# Changes to a minibinder against a tail assembly chaperone

Target, a tail assembly chaperone: MAAKNDDLRVGYDIVFADGATRKIKPLTIRQLRSFMKVMDKMQDLDTEDTTQSMSDEDIDNMVEAAAIALSKVDKELSEDSDALEDALDLRCFGALMAASMGNDPNLDQ

Starting binder, 83 residues: MSTLEKILRLLERLEKVFTKMFRVLIRLLRKASPDNPDDIQYLEDLYNDMKKYFADLYKEVKELIEEEEKKKKKKKRRRRKKR

Backbone model:
Amino acid sequence: MAAKNDDLRVGYDIVFADGATRKIKPLTIRQLRSFMKVMDKMQDLDTEDTTQSMSDEDIDNMVEAAAIALSKVDKELSEDSDALEDALDLRCFGALMAASMGNDPNLDQ
Amino acid sequence: MSTLEKILRLLERLEKVFTKMFRVLIRLLRKASPDNPDDIQYLEDLYNDMKKYFADLYKEVKELIEEEEKKKKKKKRRRRKKR
């Protein structure tokens, strides 16, 4: 059986807050299922209320989403939440999410 | 519900969550680093690019659903003759 995700092998290099560069590819379907379960926990965020803050639980869910995205790229990091939190900042998290959906986070400046 | 329709619903849910996430990320960055215009601008541009990306994907899947529906209607014309 050919690798069913070889057509999605295009990956995007993202520099993380720990200084490492990792090549992030679009999520597989298995990863997407897990990712959506985590994102469903965040559906209560009110997009019309610009003053709404993220709770600690929301931050934990974002870290879990990042772990799913990294699970095939850096398994050790994805399984160490303390190290993962140190490797994430707001910029690279946004880039990670874009790459995970298959969109190029490298915008021309 | 067909597989394509399930994908369309997942795209809708994913787009809503991403929109919420990016709005919150941009707000947090502005609060934490108000004098960091480069990172704030990057996330704003990425947010707008992601919105277009999801819109294009949604349109493509919706077009595929419409094509599948046309094929089903052609196959079911024998049932209409029975009426």
């Amino acid at each position: 059986m050919a690798a069913k995700n070889d057509d999605l092998r295009v990956g995007y290099d993202i520099v993380f807050a720990d200084g490492a560069t990792r090549k992030i590819k679009p999520l597989t379907i298995r990863q997407l299922r897990s990712f959506m379960k985590v994102m469903d926990k965040m559906q209560d965020l009110d997009t019309e209320d610009t003053t709404q803050s993220m709770s600690d639980e929301d931050i934990d869910n974002m870290v879990e989403a990042a772990a799913i995205a990294l699970s095939k790229v850096d398994k050790e990091l994805s399984e160490d939440s303390d190290a993962l939190e140190d490797a994430l900042d707001l910029r690279c998290f946004g880039a990670l999410m874009a790459a995970s959906m298959g969109n190029d986070p490298n915008l021309d400046q | 519900m067909s597989t394509l329709e399930k994908i369309l619903r997942l795209l809708e849910r994913l787009e809503k969550v991403f929109t919420k996430m990016f709005r919150v990320l941009i707000r947090l960055l502005r609060k934490a680093s108000p004098d960091n215009p480069d990172d704030i601008q990057y996330l704003e541009d990425l947010y707008n690019d992601m919105k277009k990306y999801f819109a294009d994907l949604y349109k493509e899947v919706k077009e595929l659903i419409e094509e599948e529906e046309k094929k089903k209607k052609k196959k079911k014309r024998r049932r209409r003759k029975k009426r």

The target site combined a methionine-rich helical surface (Met36, Met39, Phe93, Met97, Met101) with charged Asp40 and Arg91 and loops around Leu45–Met54 and Gly102–Leu107. The binder met it with two helices, the first including positions 10–31 and the second 39–54. All structures and effects on binding were computed, with nothing measured.

## Trial 1: R13H+L43W

Binder Arg13 lay against target Met36 and formed a salt bridge with Asp40, while binder Leu43 touched target Arg91. The predicted effect was a large reduction in binding relative to the start. No reliable pose emerged, so contacts could not explain the loss.

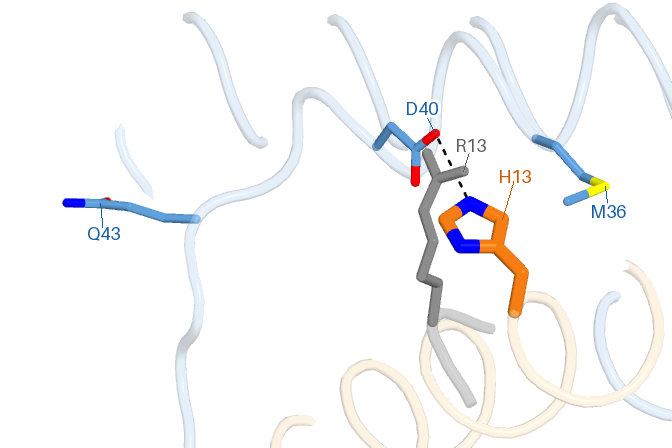
R13H near target Met36, Asp40 and Gln43, with the old side chain gray, the new one orange and target residues blue. Throughout, dashed lines are the polar contacts of just the one model drawn; the description keeps to bonds found in a majority of the models.

## Trial 2: V17Q+V24F

Binder Val17 touched target Met39, and binder Val24 touched target Met54. The bottom line was improved predicted binding, and both changes were kept. Gln17 contacted target Met36 and Met39 and hydrogen-bonded to Asp40, while Phe24 reached target Leu45 and Gln52. Either a polar partner for the carboxylate or a larger surface against the loop could have helped.

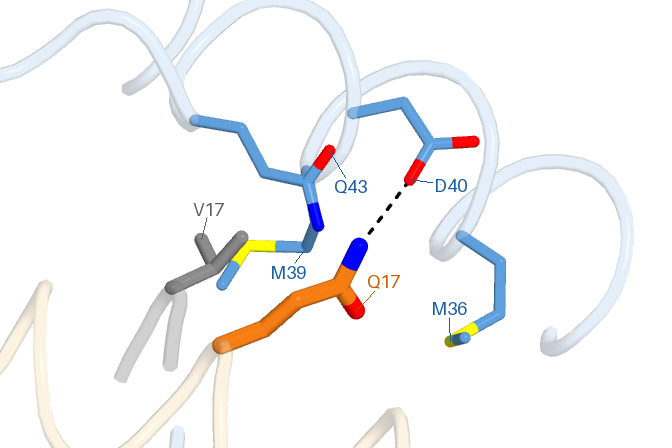
V17Q near target Met36, Met39, Asp40 and Gln43.

## Trial 3: F24N+Y42V

Binder Phe24 rested on target Leu45 and Gln52; binder Tyr42 touched target Arg91, Ala95 and Leu107 and hydrogen-bonded to the Pro105 backbone. The variant was expected to bind far more weakly than the running best. Its placement was uncertain, but removing both rings plausibly cost packing on both helices.

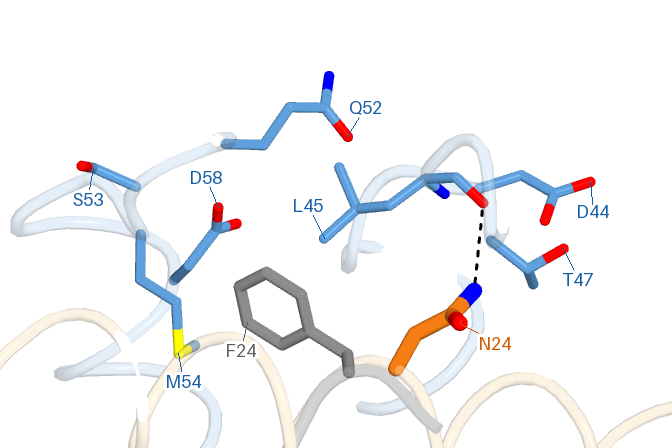
F24N near target Leu45, Gln52 and Met54.

## Trial 4: L25F

Binder Leu25 sat against target Met62 and Phe93. For this target, the change was computed to be unfavorable. Phe25 kept those partners and added target Met54 and Leu90, while binder Gln17 lost target Met36. Despite reaching further, the ring may have shifted the helix's fit.

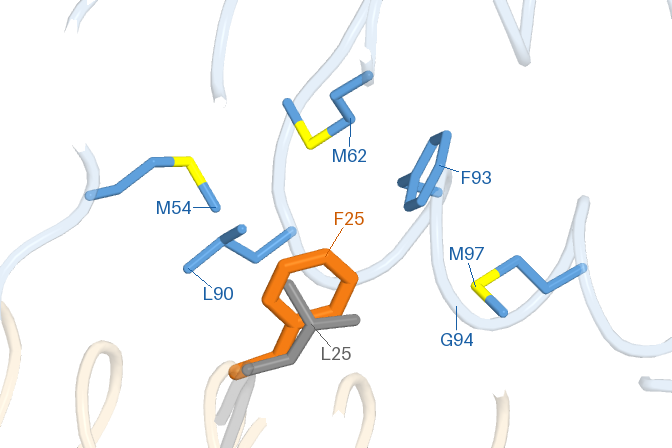
L25F near target Met54, Met62, Leu90 and Phe93.

## Trial 5: D49S

Binder Asp49 hydrogen-bonded to target Asn103 and touched Leu107. The variant was modelled as a stronger binder than the running best and replaced it. Ser49 retained only the hydrogen bond. Removing a negative charge near target Asp104 may have eased repulsion.

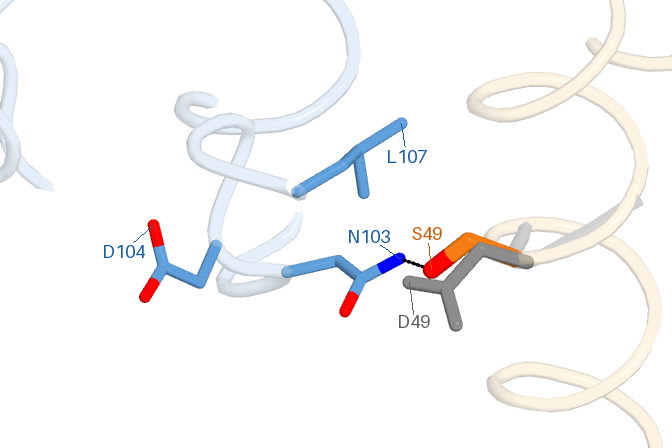
D49S near target Asn103, Asp104 and Leu107.

## Trial 6: Y53E

Binder Tyr53 covered target Met101, Gly102 and Asn103, hydrogen-bonding to the Met101 backbone. The prediction flagged Y53E as probably looser than the running best. Glu53 touched only target Asn103, and binder Ser49 lost its hydrogen bond. Glutamate presumably could replace neither the ring's surface nor its hydroxyl donor.

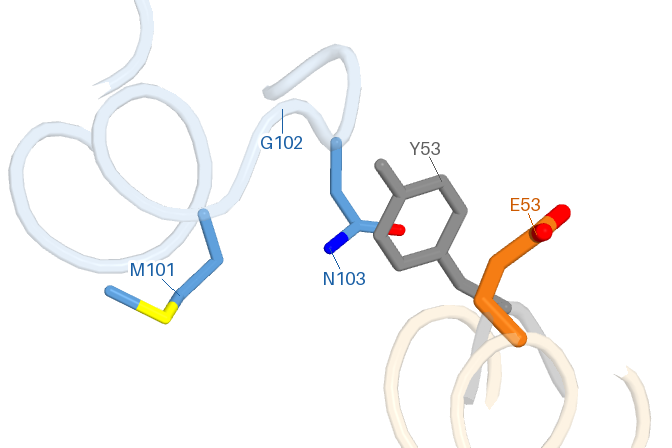
Y53E near target Met101, Gly102 and Asn103.

## Trial 7: K20L

Binder Lys20 hydrogen-bonded to the backbone of target Gln43. The change did essentially nothing to predicted binding and was not kept. Leu20 leaned on target Gln43 and Asp46, perhaps offsetting the lost bond with packing.

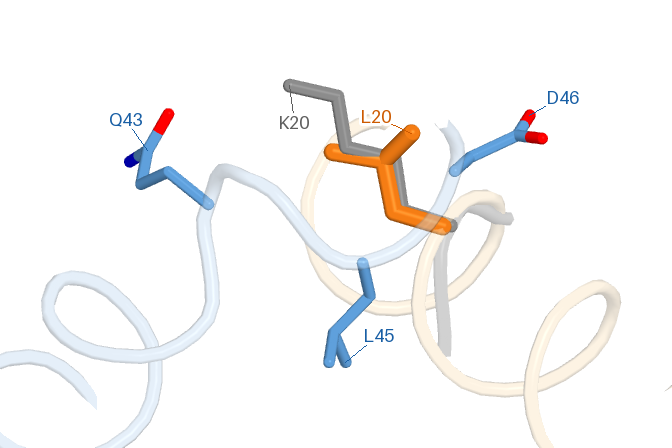
K20L near target Gln43, Leu45 and Asp46.

## Trial 8: M21L+L28A

Binder Met21 contacted target Met39, Met42 and Phe93; binder Leu28 contacted target Ser53 and Met54. The net result was better computed binding, and both changes were carried forward. Leu21 nestled against target Met39, Phe93 and Met97, while Ala28 only grazed target Met54 and Leu90. The less flexible leucine may have suited this hydrophobic patch, or alanine may have given the loop room; neither was tested alone.

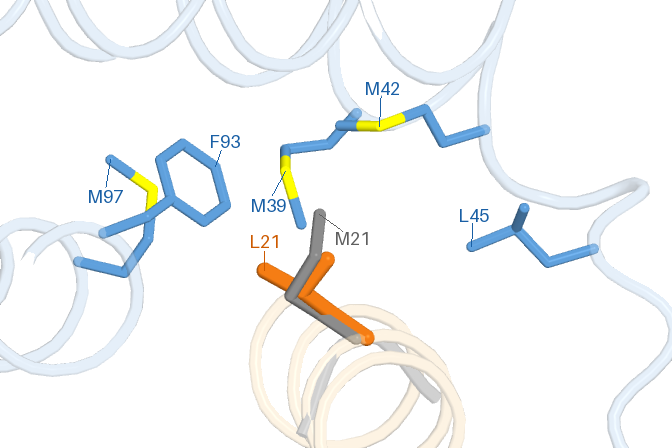
M21L near target Met39, Met42, Phe93 and Met97.

## Trial 9: L14V+R27A

Binder Leu14 touched target Leu32, Met36 and Met101, and binder Arg27 hydrogen-bonded to the target's Thr47 backbone. Weaker binding than the running best was expected. Val14 reached only target Met36, Ala27 had no lasting partner, and binder Leu10 lost target Met36. Valine was perhaps too short, though the missing hydrogen bond could also have mattered.

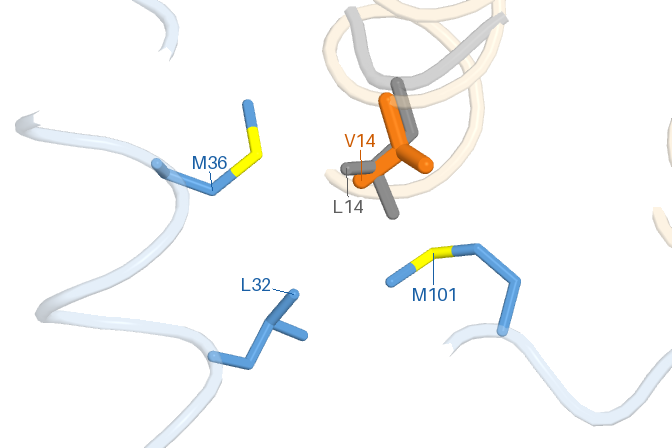
L14V near target Leu32, Met36 and Met101.

## Trial 10: F18M

Binder Phe18 sat among target Phe35, Met39, Met97 and Met101. Against this target, the change was predicted to be neutral, and Phe18 stayed. Met18 kept all those partners except Met97, suggesting that a flexible hydrophobic chain could fill much the same space.

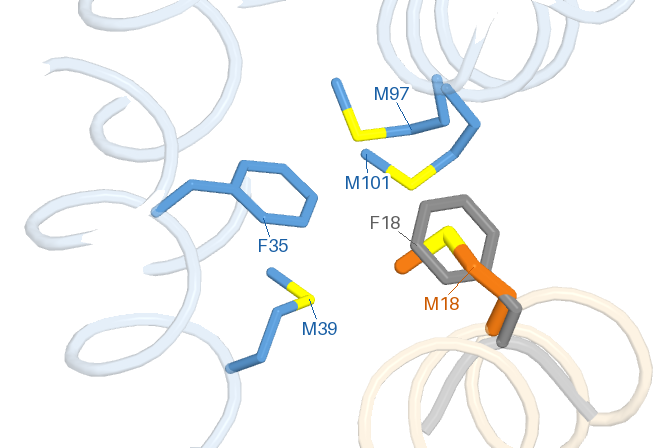
F18M near target Phe35, Met39, Met97 and Met101.

## Trial 11: R13K+R27L

Binder Arg13 engaged target Met36 and Asp40, while binder Arg27 bonded to the target's Thr47 backbone. The variant's modelled binding was about the same as the running best's, and it was set aside. Lys13 preserved both packing and salt bridge, and Leu27 rested on target Thr47. That backbone bond appeared replaceable.

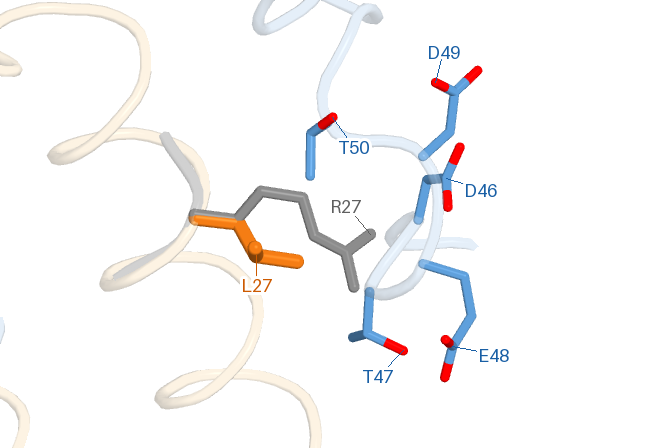
R27L near the target loop from Asp46 to Thr50.

## Trial 12: R13K+L43S

Binder Arg13 paired with target Asp40 and touched Met36; binder Leu43 lay against target Arg91. The pair was flagged as probably looser than the running best in the prediction. Lys13 held its contacts, but Ser43 made no consistent ones, and binder Leu25 traded target Met62 and Phe93 for Leu90. Since R13K was tolerated in trial 11, losing leucine's packing was the likelier cause, though it was not isolated.

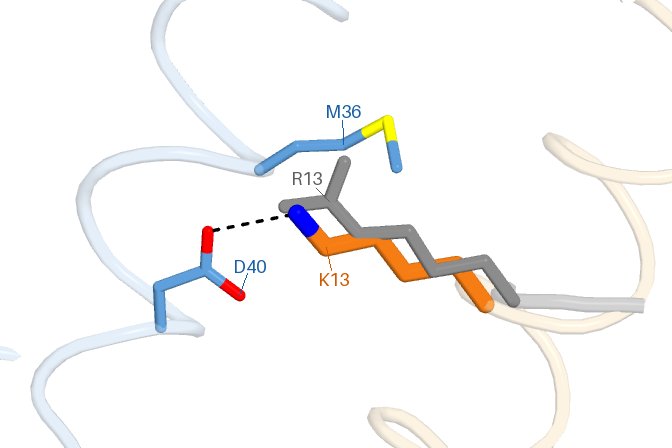
R13K near target Met36 and Asp40.

## Trial 13: L14F

Binder Leu14 bridged target Leu32, Met36 and Met101. The change reduced predicted binding relative to the running best. Phe14 kept the same partners, so local contacts did not explain this, although binder Lys31 lost its bond to the target's Thr51 backbone. The ring may have fitted less comfortably.

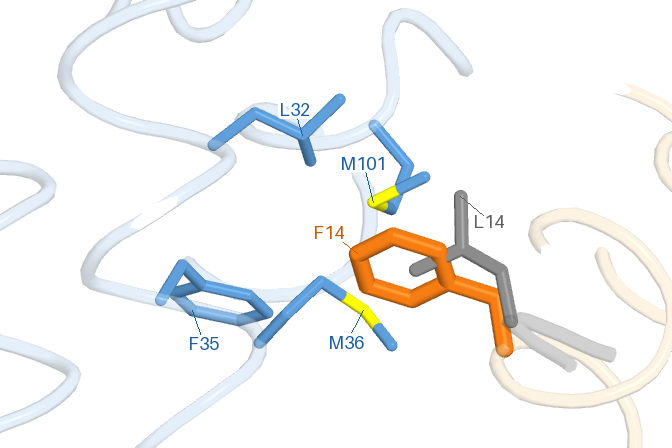
L14F near target Leu32, Phe35, Met36 and Met101.

## Trial 14: Y42V+F54W

Binder Tyr42 spanned target Arg91, Ala95, Pro105 and Leu107, and binder Phe54 touched target Met101. The upshot was much poorer predicted binding. Trp54 still met target Met101, but Val42 retained only target Arg91, and binder Leu46 shifted off target Gly94 and Ala98. Together with trial 3, this suggested that tyrosine's reach and hydrogen bond mattered, although Y42V was never tried alone.

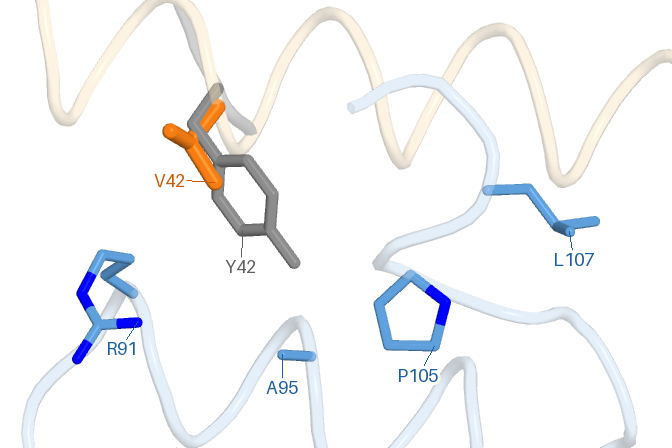
Y42V near target Arg91, Ala95, Pro105 and Leu107.

## Trial 15: R23K+K31R

Binder Arg23 had no stable target partner; binder Lys31 hydrogen-bonded to target Ser53 and the Thr51 backbone. Binding was expected to be on par with the running best, which stood. Lys23 remained unengaged, and Arg31 merely brushed target Thr50, Gln52 and Ser53. Those loop bonds were apparently dispensable, at least with the charge preserved.

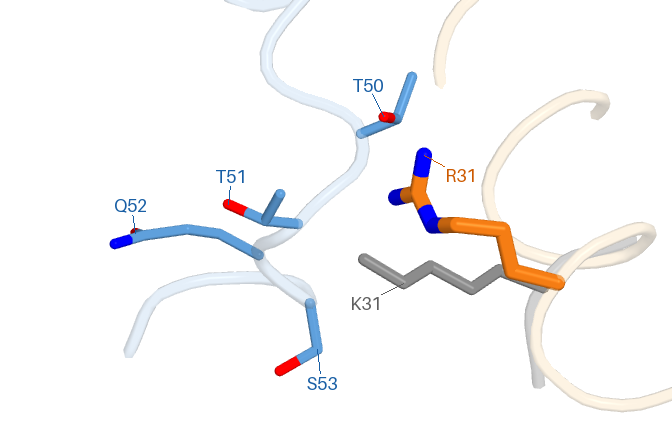
K31R near the target loop from Thr50 to Ser53.

## Trial 16: F22L+K31T

Binder Phe22 covered target Gly94, while binder Lys31 bonded to target Thr51 and Ser53. The computed effect on binding to the target was unfavorable. Leu22 scarcely reached target Gly94, and Thr31 only skimmed target Thr51. Given trial 15, poorer coverage of the glycine was a plausible cause, but the lost charge could have contributed.

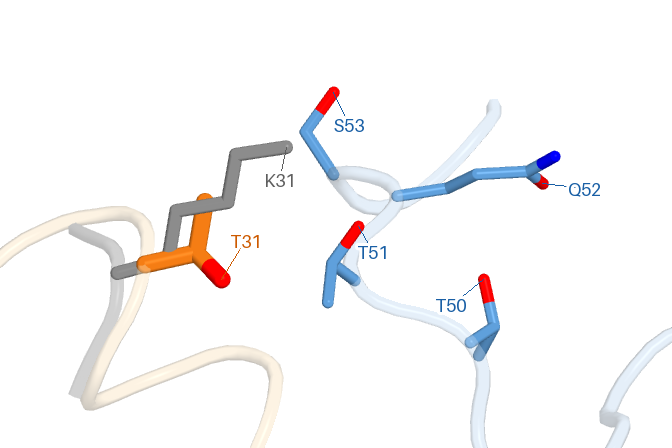
K31T near the target loop from Thr50 to Ser53.

## The final design

The overall best came from trial 8 and carried V17Q+M21L+V24F+L28A+D49S. It was predicted to bind far better than the start, with a confidently modelled interface.

Final binder: MSTLEKILRLLERLEKQFTKLFRFLIRALRKASPDNPDDIQYLEDLYNSMKKYFADLYKEVKELIEEEEKKKKKKKRRRRKKR

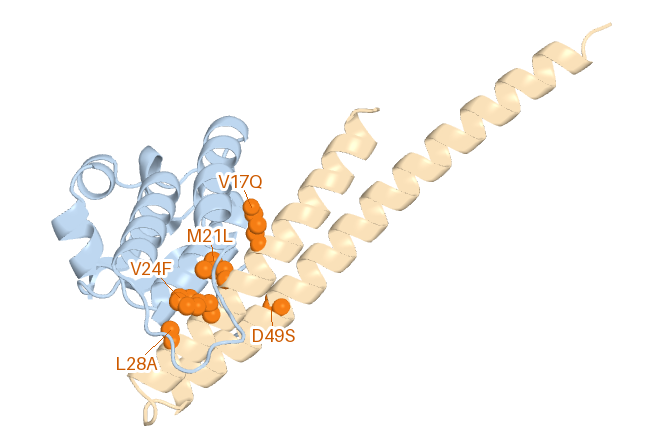
The final complex, with the target pale blue, the binder pale orange and side chains differing from the start as orange spheres.

## What this target wanted

The predictions favored a hydrophobic first helix fitted to the target's methionines: binder Leu14, Leu21 and Leu25, with phenylalanine or methionine at 18, Phe22 over target Gly94 and Phe24 against the loop. Beside target Asp40, they favored binder Gln17 and arginine or lysine at 13. Support for Gln17, Phe24, Leu21 and the small Ala28 came only from paired changes.

On the second helix, they favored binder Tyr42 and Tyr53, each combining packing with a bond to the target backbone, along with Leu43 and a neutral Ser49. Binder positions 20, 23, 27 and 31 tolerated some substitution.

The predictions argued against phenylalanine at binder positions 14 or 25 and acidic residues at 49 or 53. Less directly, they also discouraged shrinking the side chains at 14, 22, 42 or 43.